Client: How does a small helical binder grip a site that mixes greasy helix faces, charged side chains and an exposed stretch of loop? The target is a Sel1 repeat-containing protein from Pseudomonadota.

Target sequence: MKTSLILVLMLSTWQLCARDYGLHFDDNGQIIKPDQALLAQGLDDEKDGFRNSALKNFKQSAEYGNHLAMSLVGFYLMQDKDYVNSLAWYKLVDLSAMPNRAYIEKLIQDLELYLSPQELTKANQIKSELAETYGKHPTLLRREQWKNNLQFTGTHLNGHIPSFLQIQLNSGLVVTGQDVKRQVEDFIYNYEFNLGLGEVTLDDVEVIEADDIDSADNNNEQ

Starting minibinder, 94 residues: DKMLKILLKLPFDEIKKLVSQLQDAADDLDEKQTKSVAQQIVLFYRQYMQVYNSIDDLDDDQYDDFKEVMKLMKKAKKISKEHDEKMAEIKRLQ

In silico complex, binder last:
């Protein structure tokens, strides 16, 4: 009885400490990365009409190196008719990382034709200033800082991931310290832009039938 | 004004391309790619609708484009639903 109680308390303590590390896992044992969590949060805010909150979340996602978030900031600035800053943000985007490269290229080309030479010079200057925060190296450092702020039970070294760590998910899957370390290292050093758009779904899209559109127009005719 | 037309046209053109890619990914039974393309369609649909809803006075061409966007979204929903049904059947047999 005493031995069984000690074992249960140790397992319970282990799970509680894992929840306090700031790591969140999907059902497949994959870490929900901070750039992806912020992007998904921004897209949820956008769906709810919270434009300023969405933009803040997109910028925070971009601070980790998320290039889709950078393009969404560019879109919001374009809607505000802030074409100089919009162009600067679109020029941050690593086009090799984007599945919609041709779309972004066309948009940049159209902006560059629309803007004066002086506005183009200003946009390039702003892009250089933005790169001090959103460029490849600052974003890599921010991913490293995110790791270094993780704290695990049984260690006093920030950012150290113990090999003995075991995290049991609600699904029953166990994630090991080796799996956590591998995933964190991939996020920091082998960062691949992922279009994990959270809970964005076609199910939320309402479709208006063409006949209903035509009927509404006929009813409003004078 | 000119930029508003670009903000409508580019997402609309992208949705057309992505619906074709969605069909291809679903036909290949590529579950990861099908989900990714479906989510991109929703992204560009939101951008299209944000600009569309900001315009007070639409011309006939913009109404025709809106009708086509709705046809494309209906097609995307059908492809995604049929794909999900196929994946559920495959997993049931495994």
């Amino acid at each position: 009885m005493k031995t069984s109680l000690i074992l249960v308390l140790m397992l319970s303590t282990w799970q509680l400490c894992a929840r306090d590390y700031g790591l969140h896992f999907d059902d497949n044992g994959q870490i929900i990365k901070p750039d992806q969590a912020l992007l998904a949060q921004g897209l949820d805010d956008e769906k709810d009409g919270f434009r300023n909150s969405a933009l803040k979340n997109f910028k925070q996602s971009a601070e980790y190196g998320n290039h889709l978030a950078m393009s969404l900031v560019g879109f919001y600035l374009m809607q505000d008719k802030d074409y100089v800053n919009s162009l600067a943000w679109y020029k941050l985007v690593d086009l090799s990382a984007m599945p919609n490269r041709a779309y972004i290229e066309k948009l940049i080309q159209d902006l560059e034709l629309y803007l004066s030479p002086q506005e183009l010079t200003k946009a390039n200057q702003i892009k250089s200033e933005l790169a001090e925060t959103y460029g490849k190296h600052p974003t890599l450092l921010r991913r490293e800082q995110w790791k270094n702020n993780l704290q695990f039970t049984g260690t006093h070294l920030n950012g150290h991931i113990p090999s003995f760590l075991q995290i049991q998910l609600n699904s029953g899957l166990v994630v090991t310290g080796q799996d956590v370390k591998r995933q964190v290292e991939d996020f920091i050093y082998n960062y691949e832009f992922n279009l994990g758009l959270g809970e964005v779904t076609l199910d939320d899209v309402e479709v208006i039938e063409a006949d209903d559109i035509d009927s509404a127009d006929n009813n409003n005719e004078q | 004004d000119k930029m508003l037309k670009i903000l409508l046209k580019l997402p609309f053109d992208e949705i057309k391309k992505l619906v074709s890619q969605l069909q291809d990914a679903a036909d290949d039974l590529d579950e990861k790619q099908t989900k990714s393309v479906a989510q991109q369609i929703v992204l560009f649909y939101r951008q299209y609708m944000q600009v569309y809803n900001s315009i007070d006075d639409l011309d006939d061409d913009q109404y025709d484009d809106f009708k086509e966007v709705m046809k494309l979204m209906k097609k995307a929903k059908k492809i995604s639903k049929e794909h999900d049904e196929k994946m559920a059947e495959i997993k049931r047999l495994q």

Consultant: It has to cover the nonpolar surfaces while satisfying the polar groups among them. Every structure and binding effect here is inferred by computation, not observed. Substitutions are always in the binder, and each design is compared with the working design, the best so far.

Client: Take Q50D first. Gln50, in helix 2, hydrogen-bonds to the target's Glu46 and Gln79.

Consultant: That design is predicted to bind worse. Aspartate loses both bonds and puts a negative charge near Glu46, probably repelling it.

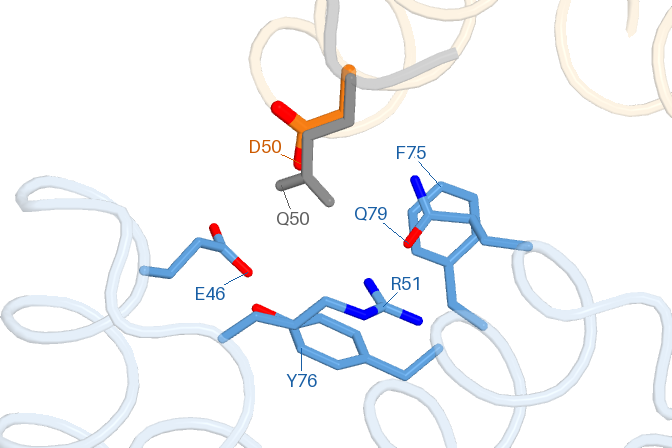
Q50D near the target's Glu46 and Gln79, with the old side chain gray, the new one orange and target residues blue. Throughout, dashed lines are the polar contacts of just the one model drawn; the description keeps to bonds found in a majority of the models.

Client: And E14F/Q50M? Glu14, in helix 1, rests against the target's Tyr103, and Gln50 has those two bonds.

Consultant: The pair is also predicted to bind worse. Phe14 touches the target's Ala102 and Tyr103, and Met50 its Glu46, Phe75, Tyr76 and Gln79, but the binder's Arg46 loses its salt bridge to Glu46. Extra packing may not repay the lost polar contacts.

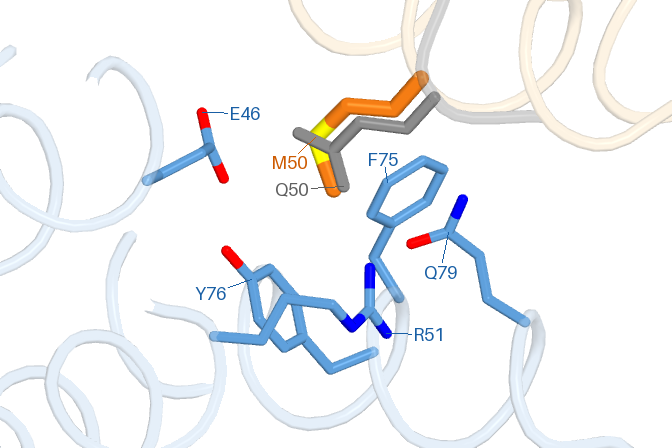
Q50M among the target's Glu46, Phe75, Tyr76 and Gln79.

Client: What about Q39K/M70Q? Gln39, in helix 2, touches the target's Leu197 and bonds to its backbone at Gly198 and Val200. Met70, in helix 3, lies against its Val207 and Ile208.

Consultant: This is predicted to bind better and becomes the working design. Lys39 trades the bonds for packing on the target's Leu195 and Val200. Gln70 keeps methionine's contacts and adds a hydrogen bond to the Ile208 backbone. That may anchor the loop, though neither substitution can be credited alone.

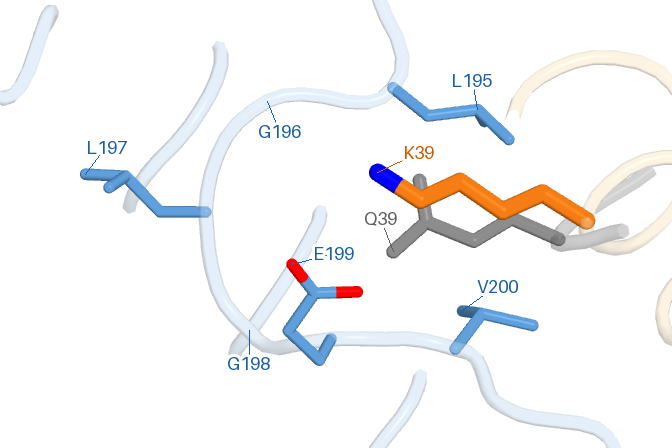
Q39K beside the target's loop from Leu195 to Val200.

Client: Next, F44Y/Q70R. Phe44, in helix 2, meets the target's Asn100 and Tyr103, and Gln70 holds that backbone bond.

Consultant: Together they are predicted to bind far worse. Tyr44 keeps the same neighbours, while Arg70 reaches the target's Ile213 but gives up the bond. The binder's Tyr45 loses a backbone bond too, so a loosened loop is one possible cause.

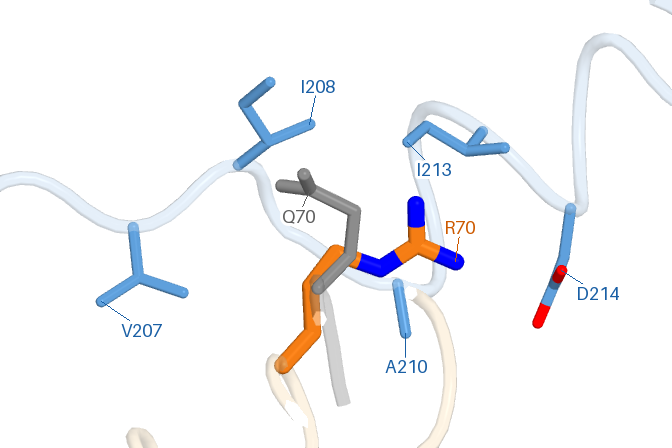
Q70R near the target's Val207, Ile208 and Ile213.

Client: And L10A/E14R? Leu10, in helix 1, contacts the target's Tyr103, Lys106 and Leu107, while Glu14 touches Tyr103.

Consultant: Again, the design is predicted to bind far worse. Ala10 retains only Tyr103, and Arg14 merely grazes the target's Pro99. Helix 1 probably covers too little of the nonpolar surface.

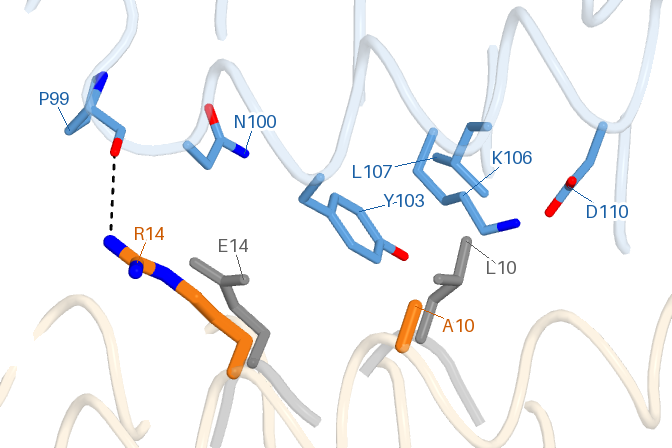
L10A/E14R facing the target's Pro99, Tyr103, Lys106 and Leu107.

Client: How does M3E/L10Y fare? Met3 sits among the target's Met78, Tyr83, Leu111 and Tyr114, and Leu10 has those three contacts.

Consultant: It is predicted to bind far worse. Glu3 hydrogen-bonds to the target's Tyr114 and Tyr10 to its Asp110, but they lose Met78, Leu111 and Leu107. New polar bonds seem poor compensation for hydrophobic packing here.

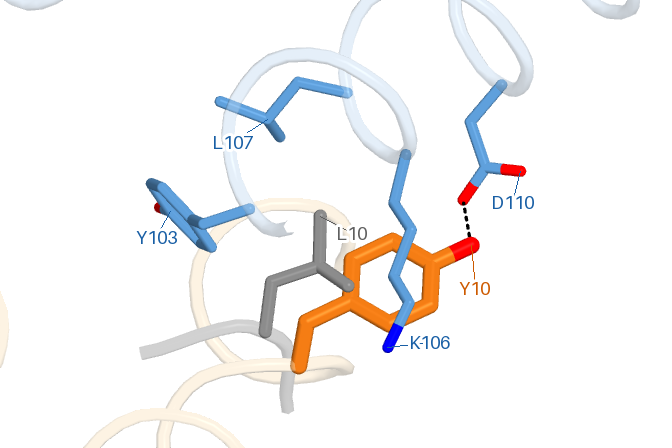
L10Y beside the target's Tyr103, Lys106, Leu107 and Asp110.

Client: What of V51Y? Val51, in helix 2, leans on the target's Phe75.

Consultant: With tyrosine, the binder is predicted to bind far worse. The ring keeps Phe75 and bonds to the target's Tyr103, yet the binder's Arg46 loses its salt bridge and backbone bond. The added bulk may shift helix 2.

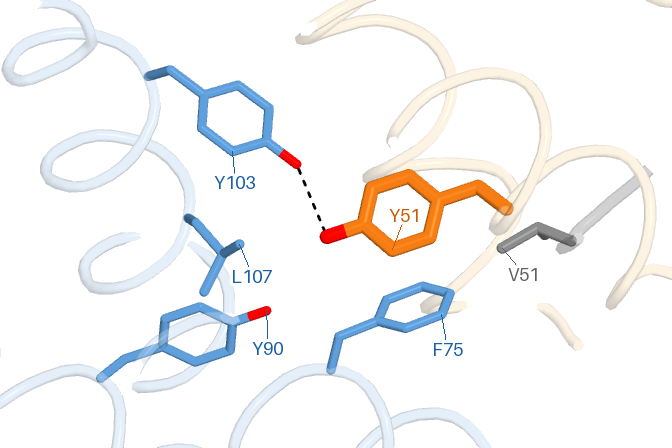
V51Y near the target's Phe75 and Tyr103.

Client: Then M73V. Met73, in helix 3, touches the target's Val205.

Consultant: This one is predicted to bind worse. Valine contacts the target's Val207 instead, and several distant contacts disappear. It may be too short to reach Val205, and its branching suits helices less well.

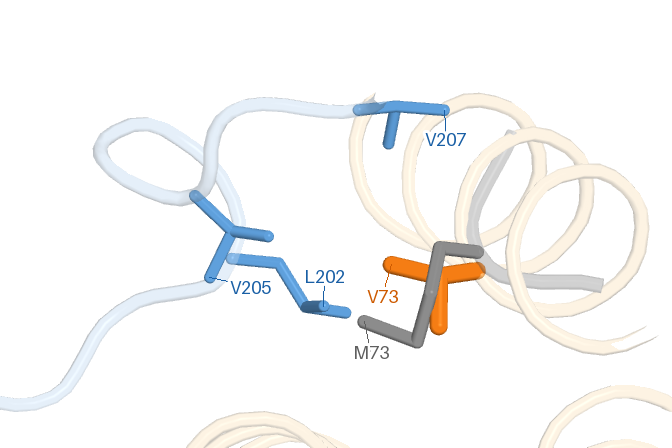
M73V by the target's Leu202, Val205 and Val207.

Client: And L4F? Leu4, in helix 1, only brushes the target's Lys81.

Consultant: It is predicted to bind far worse. Phe4 gains the target's Phe75, Met78 and Gln79, but the binder's Gln47 loses Phe75 and its Arg46 loses a backbone bond. The ring may displace helix 2.

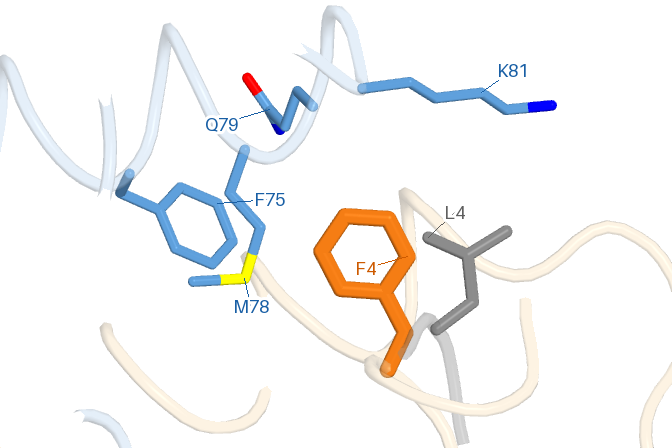
L4F among the target's Phe75, Met78, Gln79 and Lys81.

Client: What about Q50M alone? Gln50 still bonds to the target's Glu46 and Gln79.

Consultant: By itself, it is predicted to bind far worse. Methionine lies against the target's Glu46, Phe75 and Tyr76 but replaces neither bond, probably leaving polar groups unsatisfied in this arrangement.

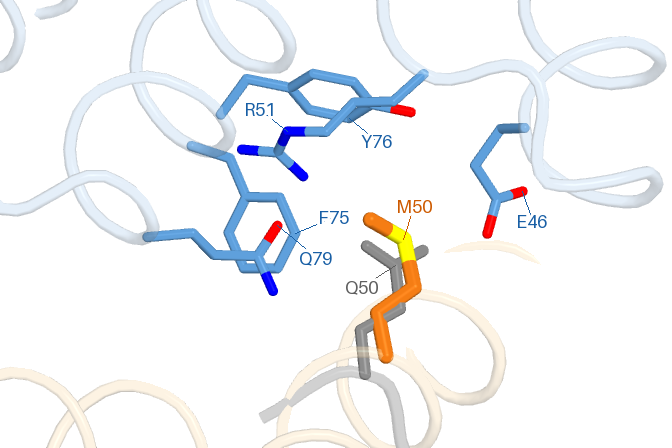
Q50M near the target's Glu46, Phe75 and Tyr76.

Client: Consider L4F/Q47K. Leu4 grazes the target's Lys81, while Gln47, in helix 2, touches its Phe75 and bonds to its Tyr103.

Consultant: The combination is predicted to bind far worse. No reliable binding arrangement emerges, so contacts cannot explain it. Burying a charge among aromatic rings could be costly, but L4F is already unfavorable alone.

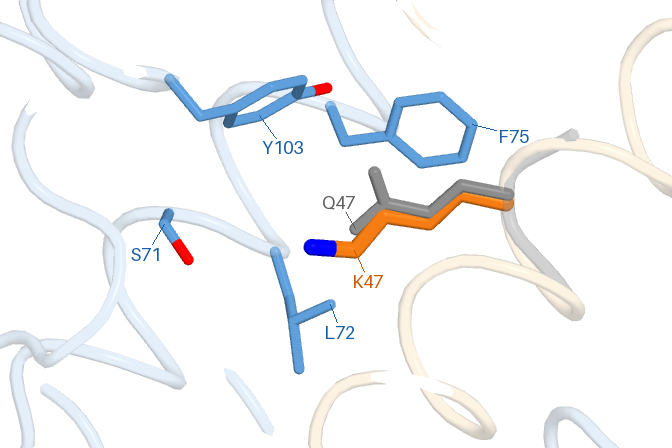
Q47K laid onto the earlier design's pose, near the target's Phe75 and Tyr103.

Client: And V42L/Q50R? Val42, in helix 2, nestles against the target's Val200, Thr201, Leu202 and Val205, and Gln50 has its two bonds.

Consultant: That too is predicted to bind far worse. Leu42 keeps only Val200, suggesting a poor fit against the loop. Arg50 forms a salt bridge with the target's Glu46, while the binder's Arg46 loses its own.

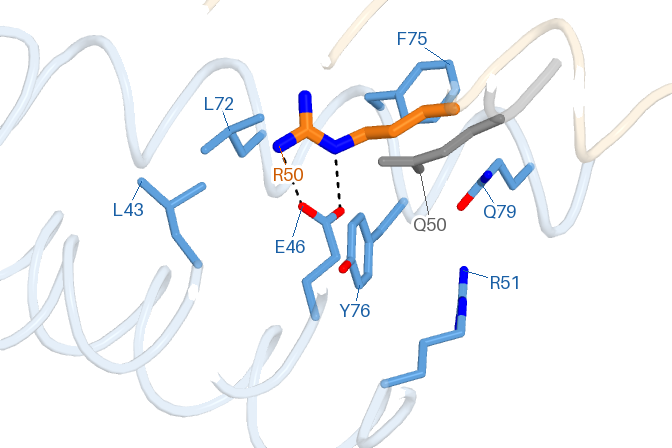
Q50R beside the target's Glu46 and Phe75.

Client: What does Q50R do alone to that link with the target's Glu46 and Gln79?

Consultant: The design is predicted to bind far worse even with Val42 intact. Arginine pairs with Glu46 and touches the target's Leu72 and Phe75, but loses Gln79, and the binder's Leu43 loses two contacts. Despite the complementary charge, arginine may be too large.

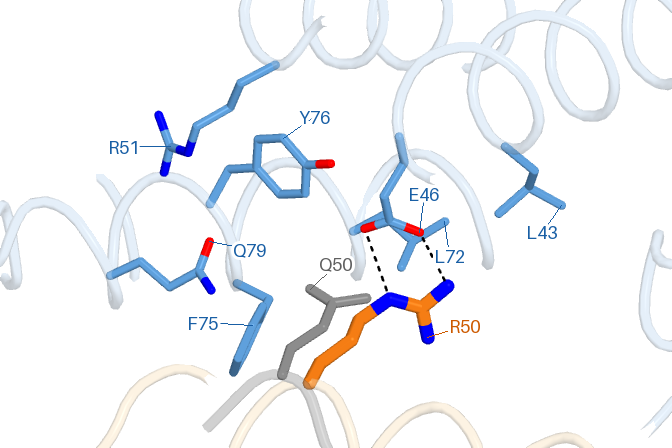
Q50R among the target's Glu46, Leu72, Phe75 and Gln79.

Client: How about I6F? Ile6, in helix 1, rests on the target's Asp110.

Consultant: It is predicted to bind worse. Phenylalanine finds no lasting contact, perhaps because a rigid ring fits this polar edge poorly.

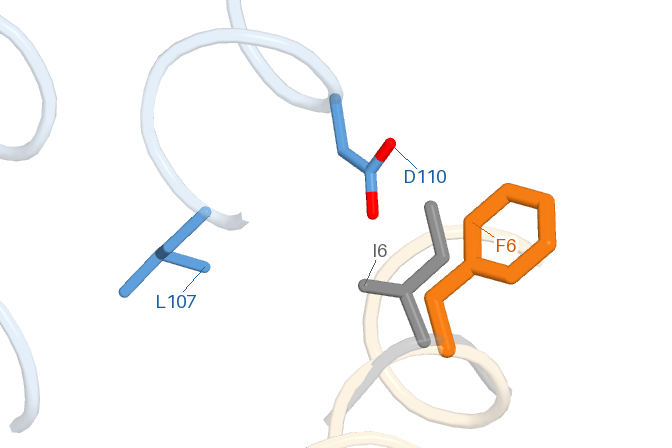
I6F near the target's Leu107 and Asp110.

Client: And P11L? Pro11, also in helix 1, touches the target's Tyr103.

Consultant: This is predicted to bind better and becomes the working design. Leucine keeps Tyr103, while the binder's Met3, Leu4 and Leu7 gain the target's Asp110, Met78 and Leu107, respectively. Removing proline probably lets the helix seat more fully, although the binder's Gln47 loses its bond to Tyr103.

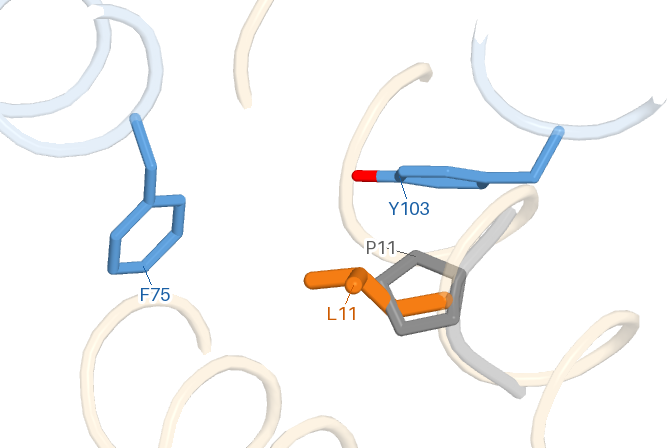
P11L near the target's Phe75 and Tyr103.

Client: What does Q50M do in this background? Gln50 now touches the target's Phe75 and bonds to Gln79, but not Glu46.

Consultant: Here it is predicted to bind about equally well, so Gln50 stays. Met50 contacts the target's Glu46, Phe75, Tyr76 and Gln79, with a backbone hydrogen bond to Gln79. With no Glu46 bond left to lose, the exchange plausibly costs less than before.

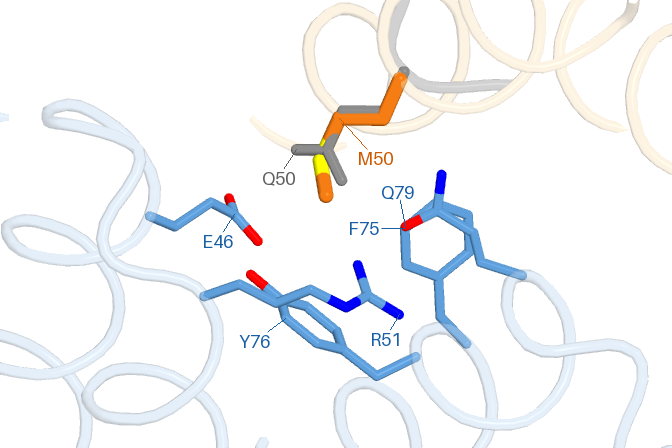
Q50M by the target's Glu46, Phe75, Tyr76 and Gln79.

Client: And K39I? Lys39 now only skims the target's Leu195, Leu197, Gly198 and Val200.

Consultant: Predicted binding is essentially unchanged, and Lys39 stays. Isoleucine settles against Leu195 and Val200, which suggests that neither this packing nor lysine's charge matters much.

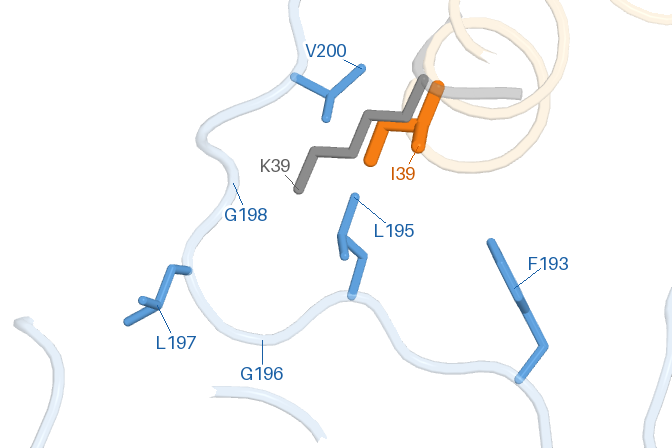
K39I beside the target's Leu195 and Val200.

Client: What about Q70E? Gln70 bonds to the target's Ile208 backbone and touches Ile208 and Ile213.

Consultant: It is predicted to bind about the same and is not adopted. Glutamate keeps the backbone bond and touches the target's Val207, though the binder's Lys67 loses its salt bridge to the target's Asp214. Keeping the bond may matter more than staying neutral.

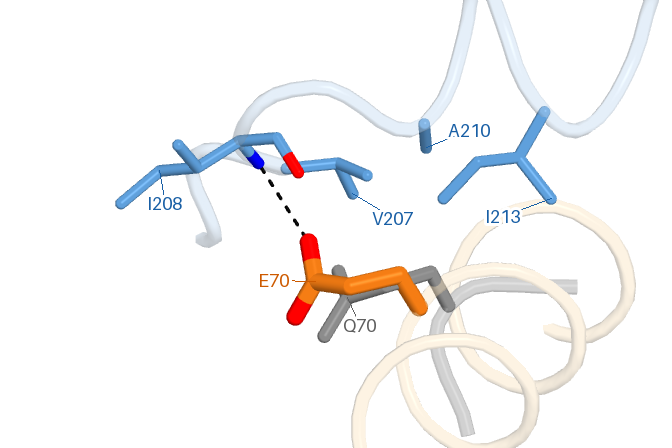
Q70E near the target's Val207, Ile208 and Ile213.

Client: Which design comes out best?

Consultant: The one carrying P11L/Q39K/M70Q. It is predicted to bind far better than the start, with a confidently modelled interface.

Final sequence: DKMLKILLKLLFDEIKKLVSQLQDAADDLDEKQTKSVAKQIVLFYRQYMQVYNSIDDLDDDQYDDFKEVQKLMKKAKKISKEHDEKMAEIKRLQ

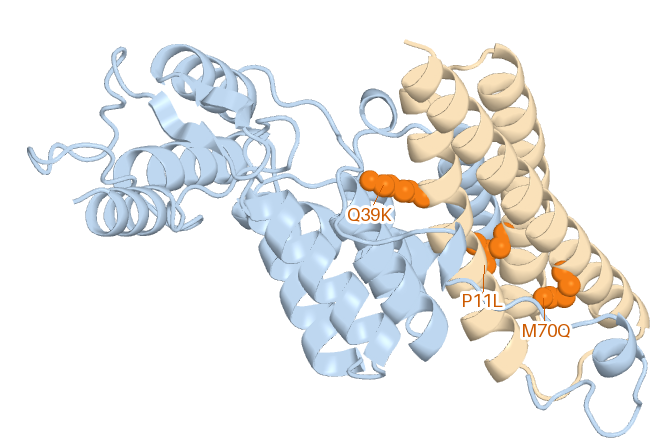
The final complex, with the target pale blue, the binder pale orange and the side chains of P11L/Q39K/M70Q as orange spheres.

Client: So what does this target want from a binder?

Consultant: The predictions favor a proline-free helix 1 presenting aliphatic side chains, Met3, Ile6, Leu7, Leu10 and Leu11, to the target's helical face around Met78, Tyr103, Leu107 and Leu111. In helix 2, they favor compact valines at 42 and 51, against the target's loop and Phe75, with Arg46 paired to the target's Glu46. Glutamine is the most dependable choice at 50, where methionine is tolerated only in the Leu11 background. In helix 3, they favor Met73 against the target's Val205, and glutamine or glutamate at 70 to bond with its Ile208 backbone.

They disfavor aromatic rings at binder positions 4, 6 and 51, aspartate or arginine at 50, and trading hydrophobic packing for polar bonds. A new contact seems worthwhile only when the rest of the interface stays seated.